Student: The target is holo-[acyl-carrier-protein] synthase from Bacillota.

Target sequence: MKIFVGTDLIEIERIKKSCQSRRFCERVYSEKELTLFSQKKNPYESMAANWAAKESFAKALGTGVEGFALNEVSCLRDEFGCPYLELTGNALLAAENRRLTFAVSLSHIKDIASAVVIAYEKEDKNG

Starting minibinder: NPAVQKRLDELAEALQTEDRLLALVNLSDYFETKEDEGLDKMSPDEREYYDAAKRLYDEAKANQ

The predicted pose of the binder on its target:
Amino acid sequence: MKIFVGTDLIEIERIKKSCQSRRFCERVYSEKELTLFSQKKNPYESMAANWAAKESFAKALGTGVEGFALNEVSCLRDEFGCPYLELTGNALLAAENRRLTFAVSLSHIKDIASAVVIAYEKEDKNG
Amino acid sequence: NPAVQKRLDELAEALQTEDRLLALVNLSDYFETKEDEGLDKMSPDEREYYDAAKRLYDEAKANQ
């Protein structure tokens, strides 16, 4: 089984600064992600972690960000607060063409956010 | 122009680090904003930065 890994670190303050631009936020984050952030008193840790998740995804895919928009890769939280990736558009097509599924983990310490994305081949039967 | 050159030096440095993607996305935002406002409305200093930053952007994209 082939496994691909991407990881990224980002200063939260750099994301906070960039996110002062509405155009930046809409280019980088999906509506579902923006909704998630609007529910937080201090969203910048989550915004930076989600940025790191998108970079980590691109690294694990092995193409960088070429061919898809960053807001096509959403890092969301399930009912237990666990992160997961939701793909749309060209990001979804790239993952499906390679038959990849993804897992993500997020962390932060002080002023640094991080993410790790693991990509691995789906084992699909007719289904 | 020392102020423009300092700003360009900082950009060039960002494009050579692991912050490269963030710098490229911020530049795309900057270019679209200036284009929407009208390129003829920039001061000469801002236009000098815009033109040089566009060259740096194109070079960085070509290396992907």

Tutor: Every structure and binding outcome here is predicted, not measured.

Student: How does changing the binder's Asn26 to Asp look for binding?

Tutor: Unremarkable, with predicted binding about the same. Asp keeps the hydrogen bond to the target's Ser18 and trades packing against Phe24 for a salt bridge with Arg14, which may be an even exchange. The starting design remains the parent.

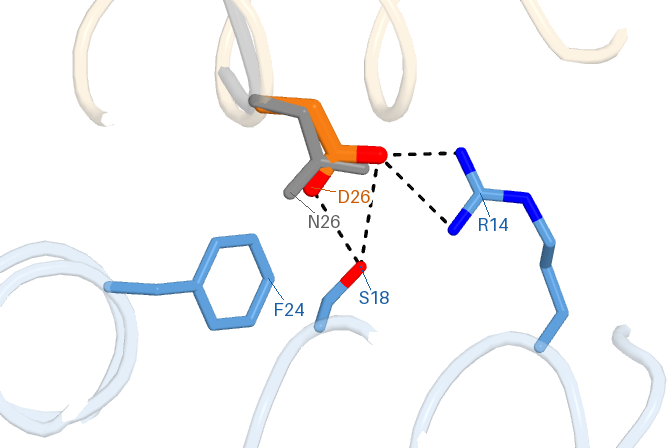
Asn26 to Asp near the target's Arg14, Ser18 and Phe24, with the old side chain gray, the new orange and target residues blue. These views use one predicted model apiece and draw its polar contacts as dashes; some don't hold up in repeat predictions, and the text doesn't count them.

Student: I'm tempted to drop the variant with Leu21 to Pro, Val25 to Ala and Glu32 to Gln. Would I miss a better binder?

Tutor: No, drop it; predicted binding declines, and its placement is uncertain. In the parent, Leu21 rests against the target's Trp51, Glu55, Val65 and Leu70, Val25 against Phe24 and Trp51, and Glu32 pairs with Arg23 and Arg27. Lost nonpolar bulk, lost charge or proline's effect on the helix could each contribute.

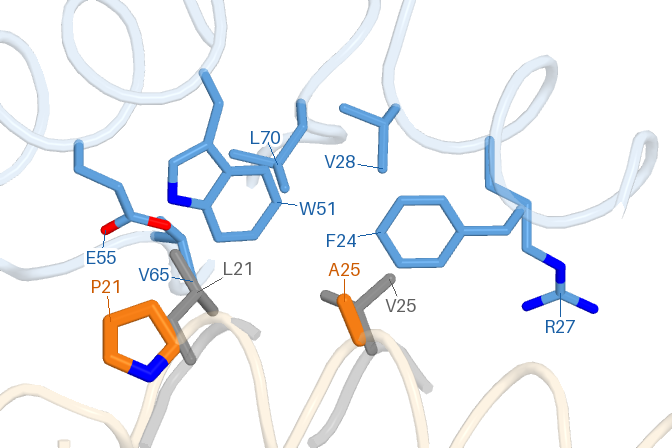
Leu21 to Pro and Val25 to Ala, with target residues including Phe24, Trp51 and Val65.

Student: Does Asp29 to Ala damage the interface?

Tutor: No, it is predicted to benefit binding. This second-helix position gives up a hydrogen bond to the target's Ser21 and a salt bridge with Arg23, but Ala packs against both Arg23 and Phe24. The binder's Ser28 also now touches the target's Arg27. A small nonpolar group may let the helix settle closer. This becomes the parent.

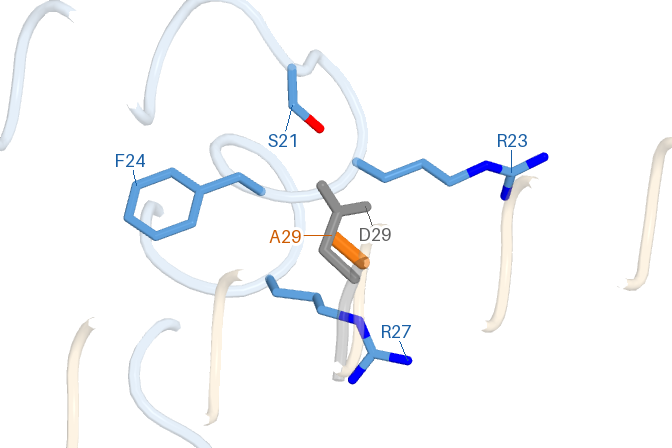
Asp29 to Ala beside the target's Ser21, Arg23, Phe24 and Arg27.

Student: Is Ala29 to Gln tolerated without loss of affinity?

Tutor: No, predicted affinity falls. Gln restores the hydrogen bond to the target's Ser21, and others form nearby, but it loses Phe24. Both polar residues tried here miss that ring and fare worse than Ala, suggesting that the snug nonpolar contact matters more.

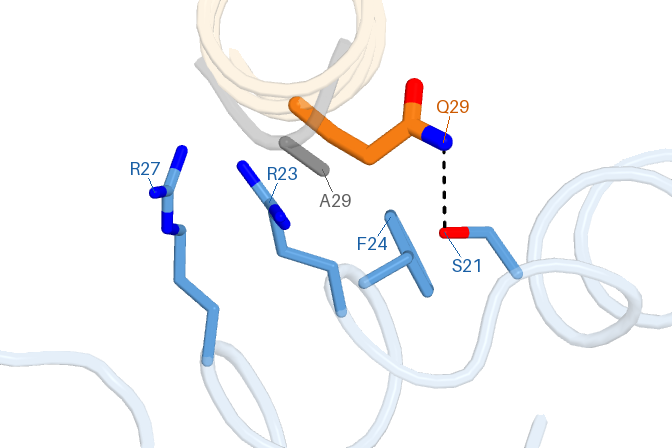
Ala29 to Gln beside the target's Ser21, Arg23, Phe24 and Arg27.

Student: Would Ser28 to Glu count as affinity-maturing?

Tutor: Yes, modelled affinity rises. Ser only rests against the target's Arg27, while Glu keeps that contact and adds a salt bridge. Its long, negative side chain seems well matched to the positive arginine. Glu28 joins the parent.

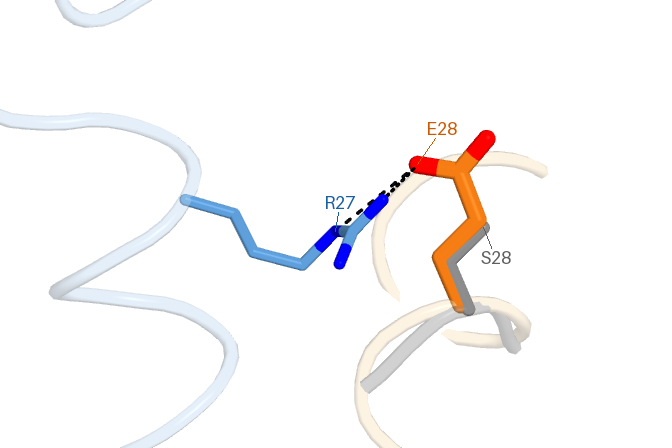
Ser28 to Glu next to the target's Arg27.

Student: Is combining Asn26 to Asp, Tyr30 to Asp and Lys54 to Arg an upgrade?

Tutor: No, the prediction is a sideways move. Asp26 adds a salt bridge with the target's Arg14 while keeping Ser18 and Phe24, and binder positions 30 and 54 have no lasting target contact either way. Even with the packing retained, the bridge brings no evident gain, so the parent stays.

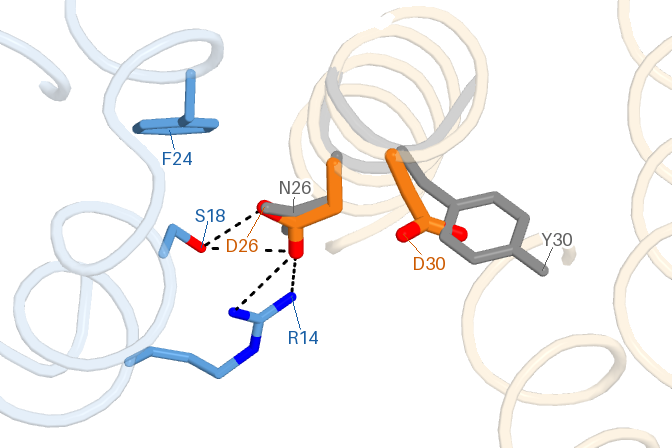
Asn26 to Asp and Tyr30 to Asp, with the target's Arg14, Ser18 and Phe24.

Student: How does Asp36 to Glu look?

Tutor: Predicted binding is essentially unchanged. Either acid forms a salt bridge with the target's Arg23, although Glu loses Asp's packing against it. Length seems to matter little here, and Asp stays.

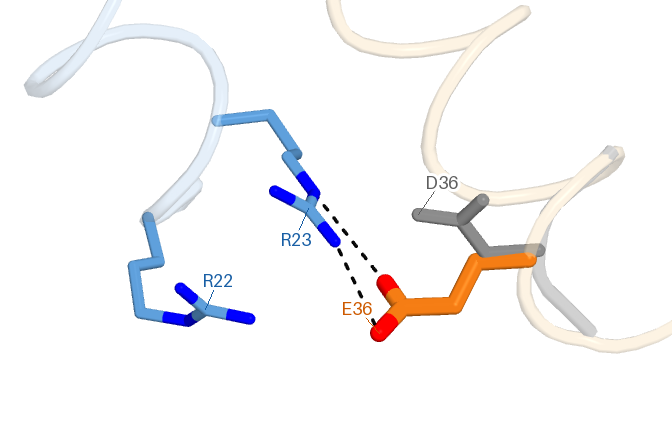
Asp36 to Glu near the target's Arg22 and Arg23.

Student: Would I miss a better binder by skipping the combination of Val25 to Arg, Glu32 to Ile and Asp36 to Gln?

Tutor: No, predicted binding drops sharply, with no dependable placement. A long, charged side chain replaces the valine lying against the target's Phe24, and the acids pairing with Arg27 and Arg23 disappear. Crowding and poorer charge matching are both plausible, but no single change can be blamed.

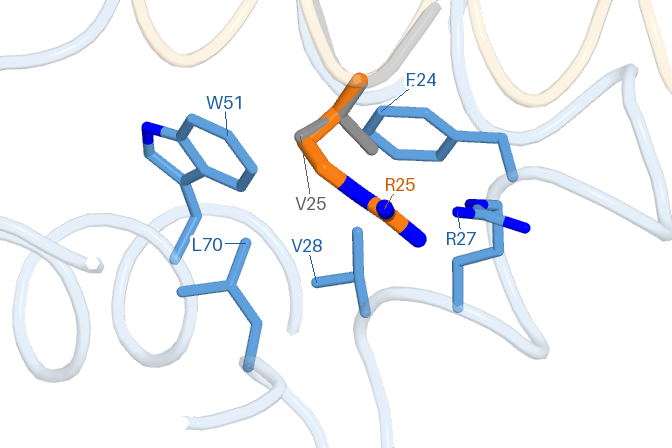
Val25 to Arg, overlaid on the parent's pose, with target residues including Phe24, Arg27 and Trp51.

Student: Can you tell me whether Leu21 to Met harms the interface?

Tutor: Binding is expected to hold, without improving. Like Leu, Met lies against the target's Trp51, Glu55, Val65 and Leu70, so this patch apparently accepts another nonpolar side chain of similar size. The parent keeps Leu.

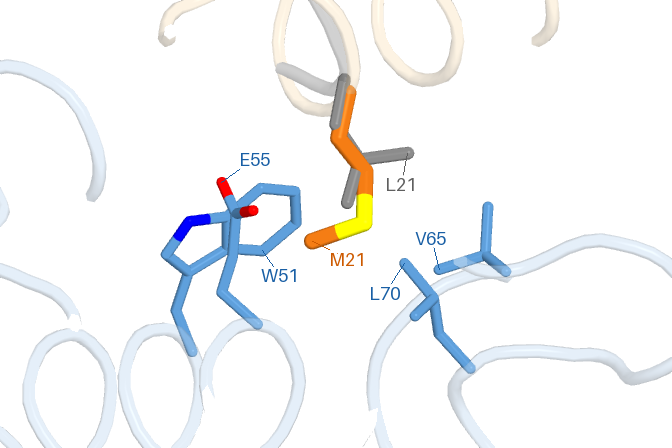
Leu21 to Met among the target's Trp51, Glu55, Val65 and Leu70.

Student: Are Thr17 to Ser, Asn26 to Asp and Glu32 to Thr tolerated together?

Tutor: Yes, and predicted affinity even improves. Binder position 17, in a loop, makes no persistent target contact. Asp26 gains the salt bridge with the target's Arg14, while the binder's Asp19 loses its own. Thr32 still packs against the target's Arg23 and holds Arg27 by a hydrogen bond instead of a salt bridge. The binder's Leu22 also picks up the target's Ile15. Asp26 brought no gain earlier, and the others aren't tested alone, so the credit is unassigned. All three enter the parent.

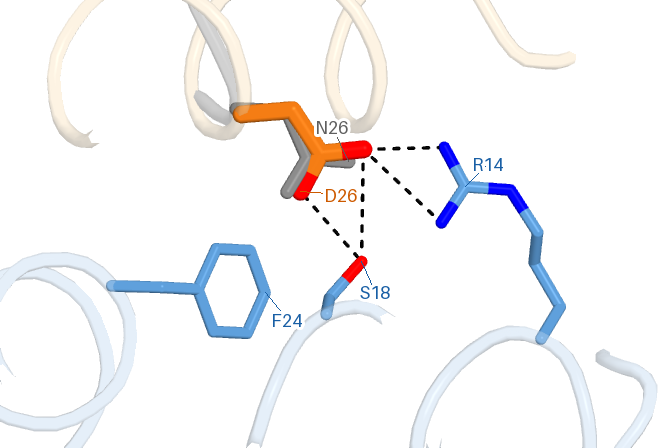
Asn26 to Asp with the target's Arg14, Ser18 and Phe24.

Student: Would Leu21 to His, Leu22 to Tyr and Thr33 to Asn together mature affinity?

Tutor: No, they erode predicted affinity severely and leave the docking uncertain. Both leucines rest on the target's Trp51, with Leu22 also reaching Arg14, Ile15 and Phe24, whereas Thr33 only grazes Ser21 and Arg23. Rigid, more polar rings may fit the leucines' sites badly, though the effects can't be separated.

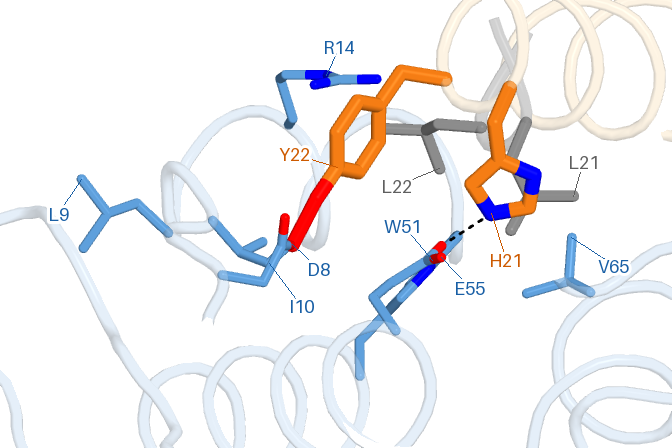
Leu22 to Tyr and Leu21 to His, with target residues including Arg14, Trp51 and Val65.

Student: Is Glu13 to Ala a step up from the parent?

Tutor: No, it is predicted to be about level. Neither residue at this first-helix position holds a contact with the target, which probably explains the indifference. Glu stays.

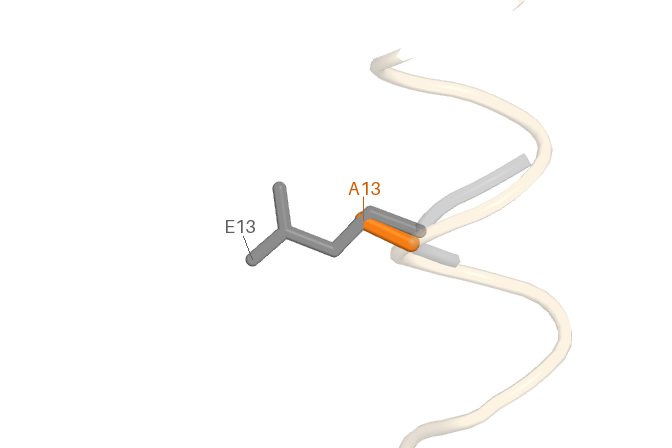
Glu13 to Ala, with no target residue close enough to draw.

Student: How does Lys54 to Arg look by itself?

Tutor: Unremarkable, with computed binding about the same. It swaps one positive side chain for another in the third helix, and neither engages the target. Lys stays.

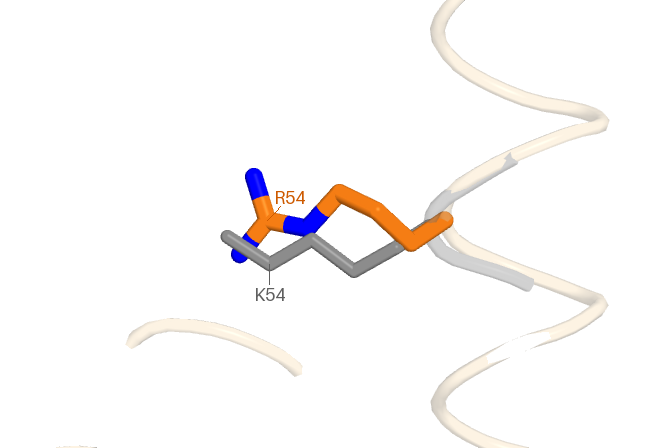
Lys54 to Arg, with no target residue nearby to show.

Student: If I leave out Asp19 to Glu, do I miss a better binder?

Tutor: No, predicted binding falls steeply. Asp19, in the loop before the second helix, only brushes the target's Ile10, and Glu finds no stable partner. Yet the binder shifts: its Leu21 loses the target's Val65, and its Leu22 loses Arg14 and Ile15. Position 19's own contacts don't explain this; perhaps the shorter Asp caps the helix and positions the leucines.

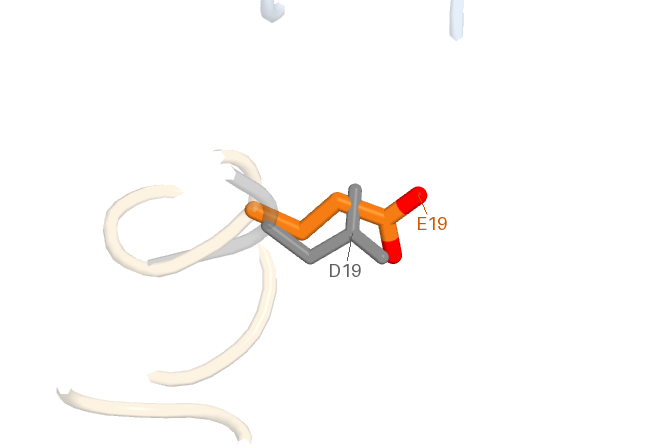
Asp19 to Glu, with the parent overlaid on the new pose and no target residue close enough to draw.

Student: Does Glu28 to Asp damage the interface?

Tutor: Yes, binding is expected to suffer. Both acids pack against the target's Arg27 and form a salt bridge with it, so the contacts alone give no reason. Glu's longer reach or greater preference for helices may explain why it outperforms both Asp and Ser.

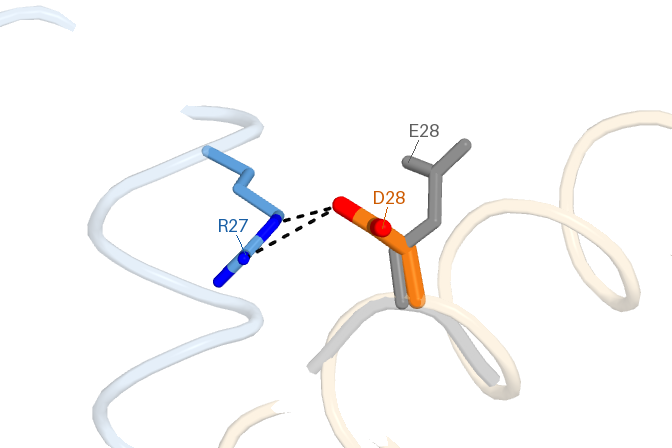
Glu28 to Asp next to the target's Arg27.

Student: Is Glu18 to Asp tolerated?

Tutor: Yes, with predicted affinity about unchanged. This loop position keeps its charge and has no regular target contact in either form. The parent retains Glu.

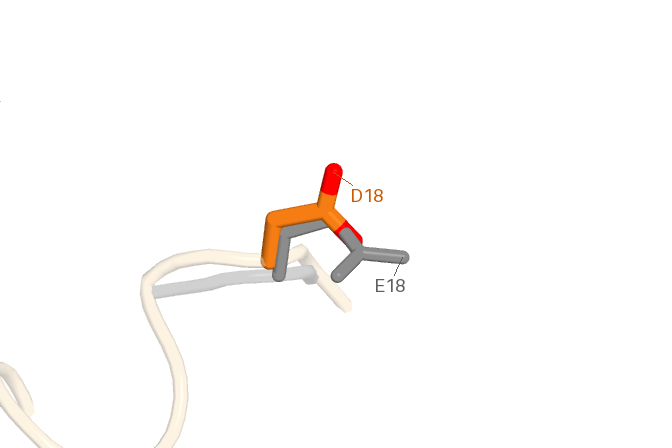
Glu18 to Asp, with no target residue within drawing range.

Student: Would Leu22 to Ser be an affinity-maturing change?

Tutor: No, predicted affinity drops heavily, and the binder can't be placed reliably. Leu22 nestles among the target's Arg14, Ile15, Phe24 and Trp51. Small, polar Ser presumably leaves that largely hydrophobic site unfilled, and here the loss traces to one change.

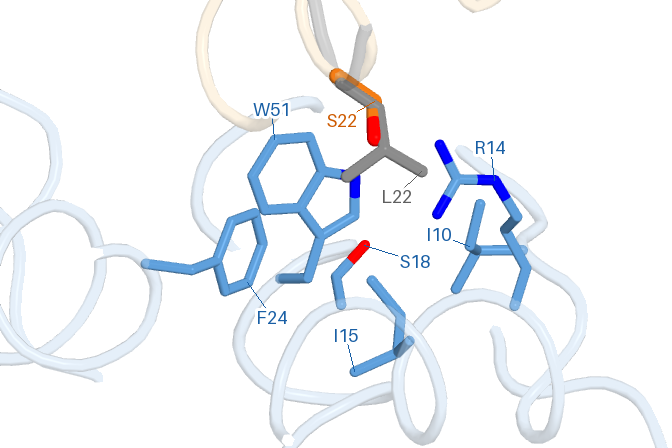
Leu22 to Ser, overlaid on the parent's pose, with target residues including Arg14, Ile15, Phe24 and Trp51.

Student: Which design comes out best overall?

Tutor: The one carrying Thr17 to Ser, Asn26 to Asp, Ser28 to Glu, Asp29 to Ala and Glu32 to Thr. It is predicted to bind far better than the start, with a confidently modelled interface.

Final sequence: NPAVQKRLDELAEALQSEDRLLALVDLEAYFTTKEDEGLDKMSPDEREYYDAAKRLYDEAKANQ

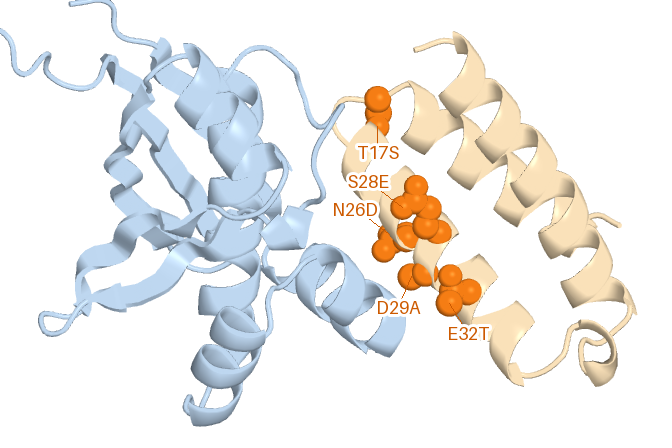
The final complex, target pale blue and binder pale orange, with side chains that differ from the start as orange spheres.

Student: So what does this target want from a binder?

Tutor: The predictions favor a helix that lays nonpolar side chains on the target's Phe24 and Trp51 patch. On the binder, that means Leu or Met at 21, Leu at 22, Val at 25 (changed only in combinations) and a small Ala at 29.

Around that core, they favor polar partners for the target's arginines: Glu28 for Arg27, and Asp or Glu at 36 for Arg23. The binder's Asp26 meets the target's Arg14 and Ser18, and its Thr32 meets Arg23 and Arg27, though their individual benefit is unproven. Its terminal Gln64, never varied, hydrogen-bonds to the target's Glu66.

They argue against Ser at 22, Asp or Gln at 29, shortening Glu28 and lengthening Asp19. Proline, polar rings or arginine in the nonpolar core also look risky, on evidence from combined changes only. An extra salt bridge or hydrogen bond doesn't guarantee better predicted binding, especially when it costs close packing.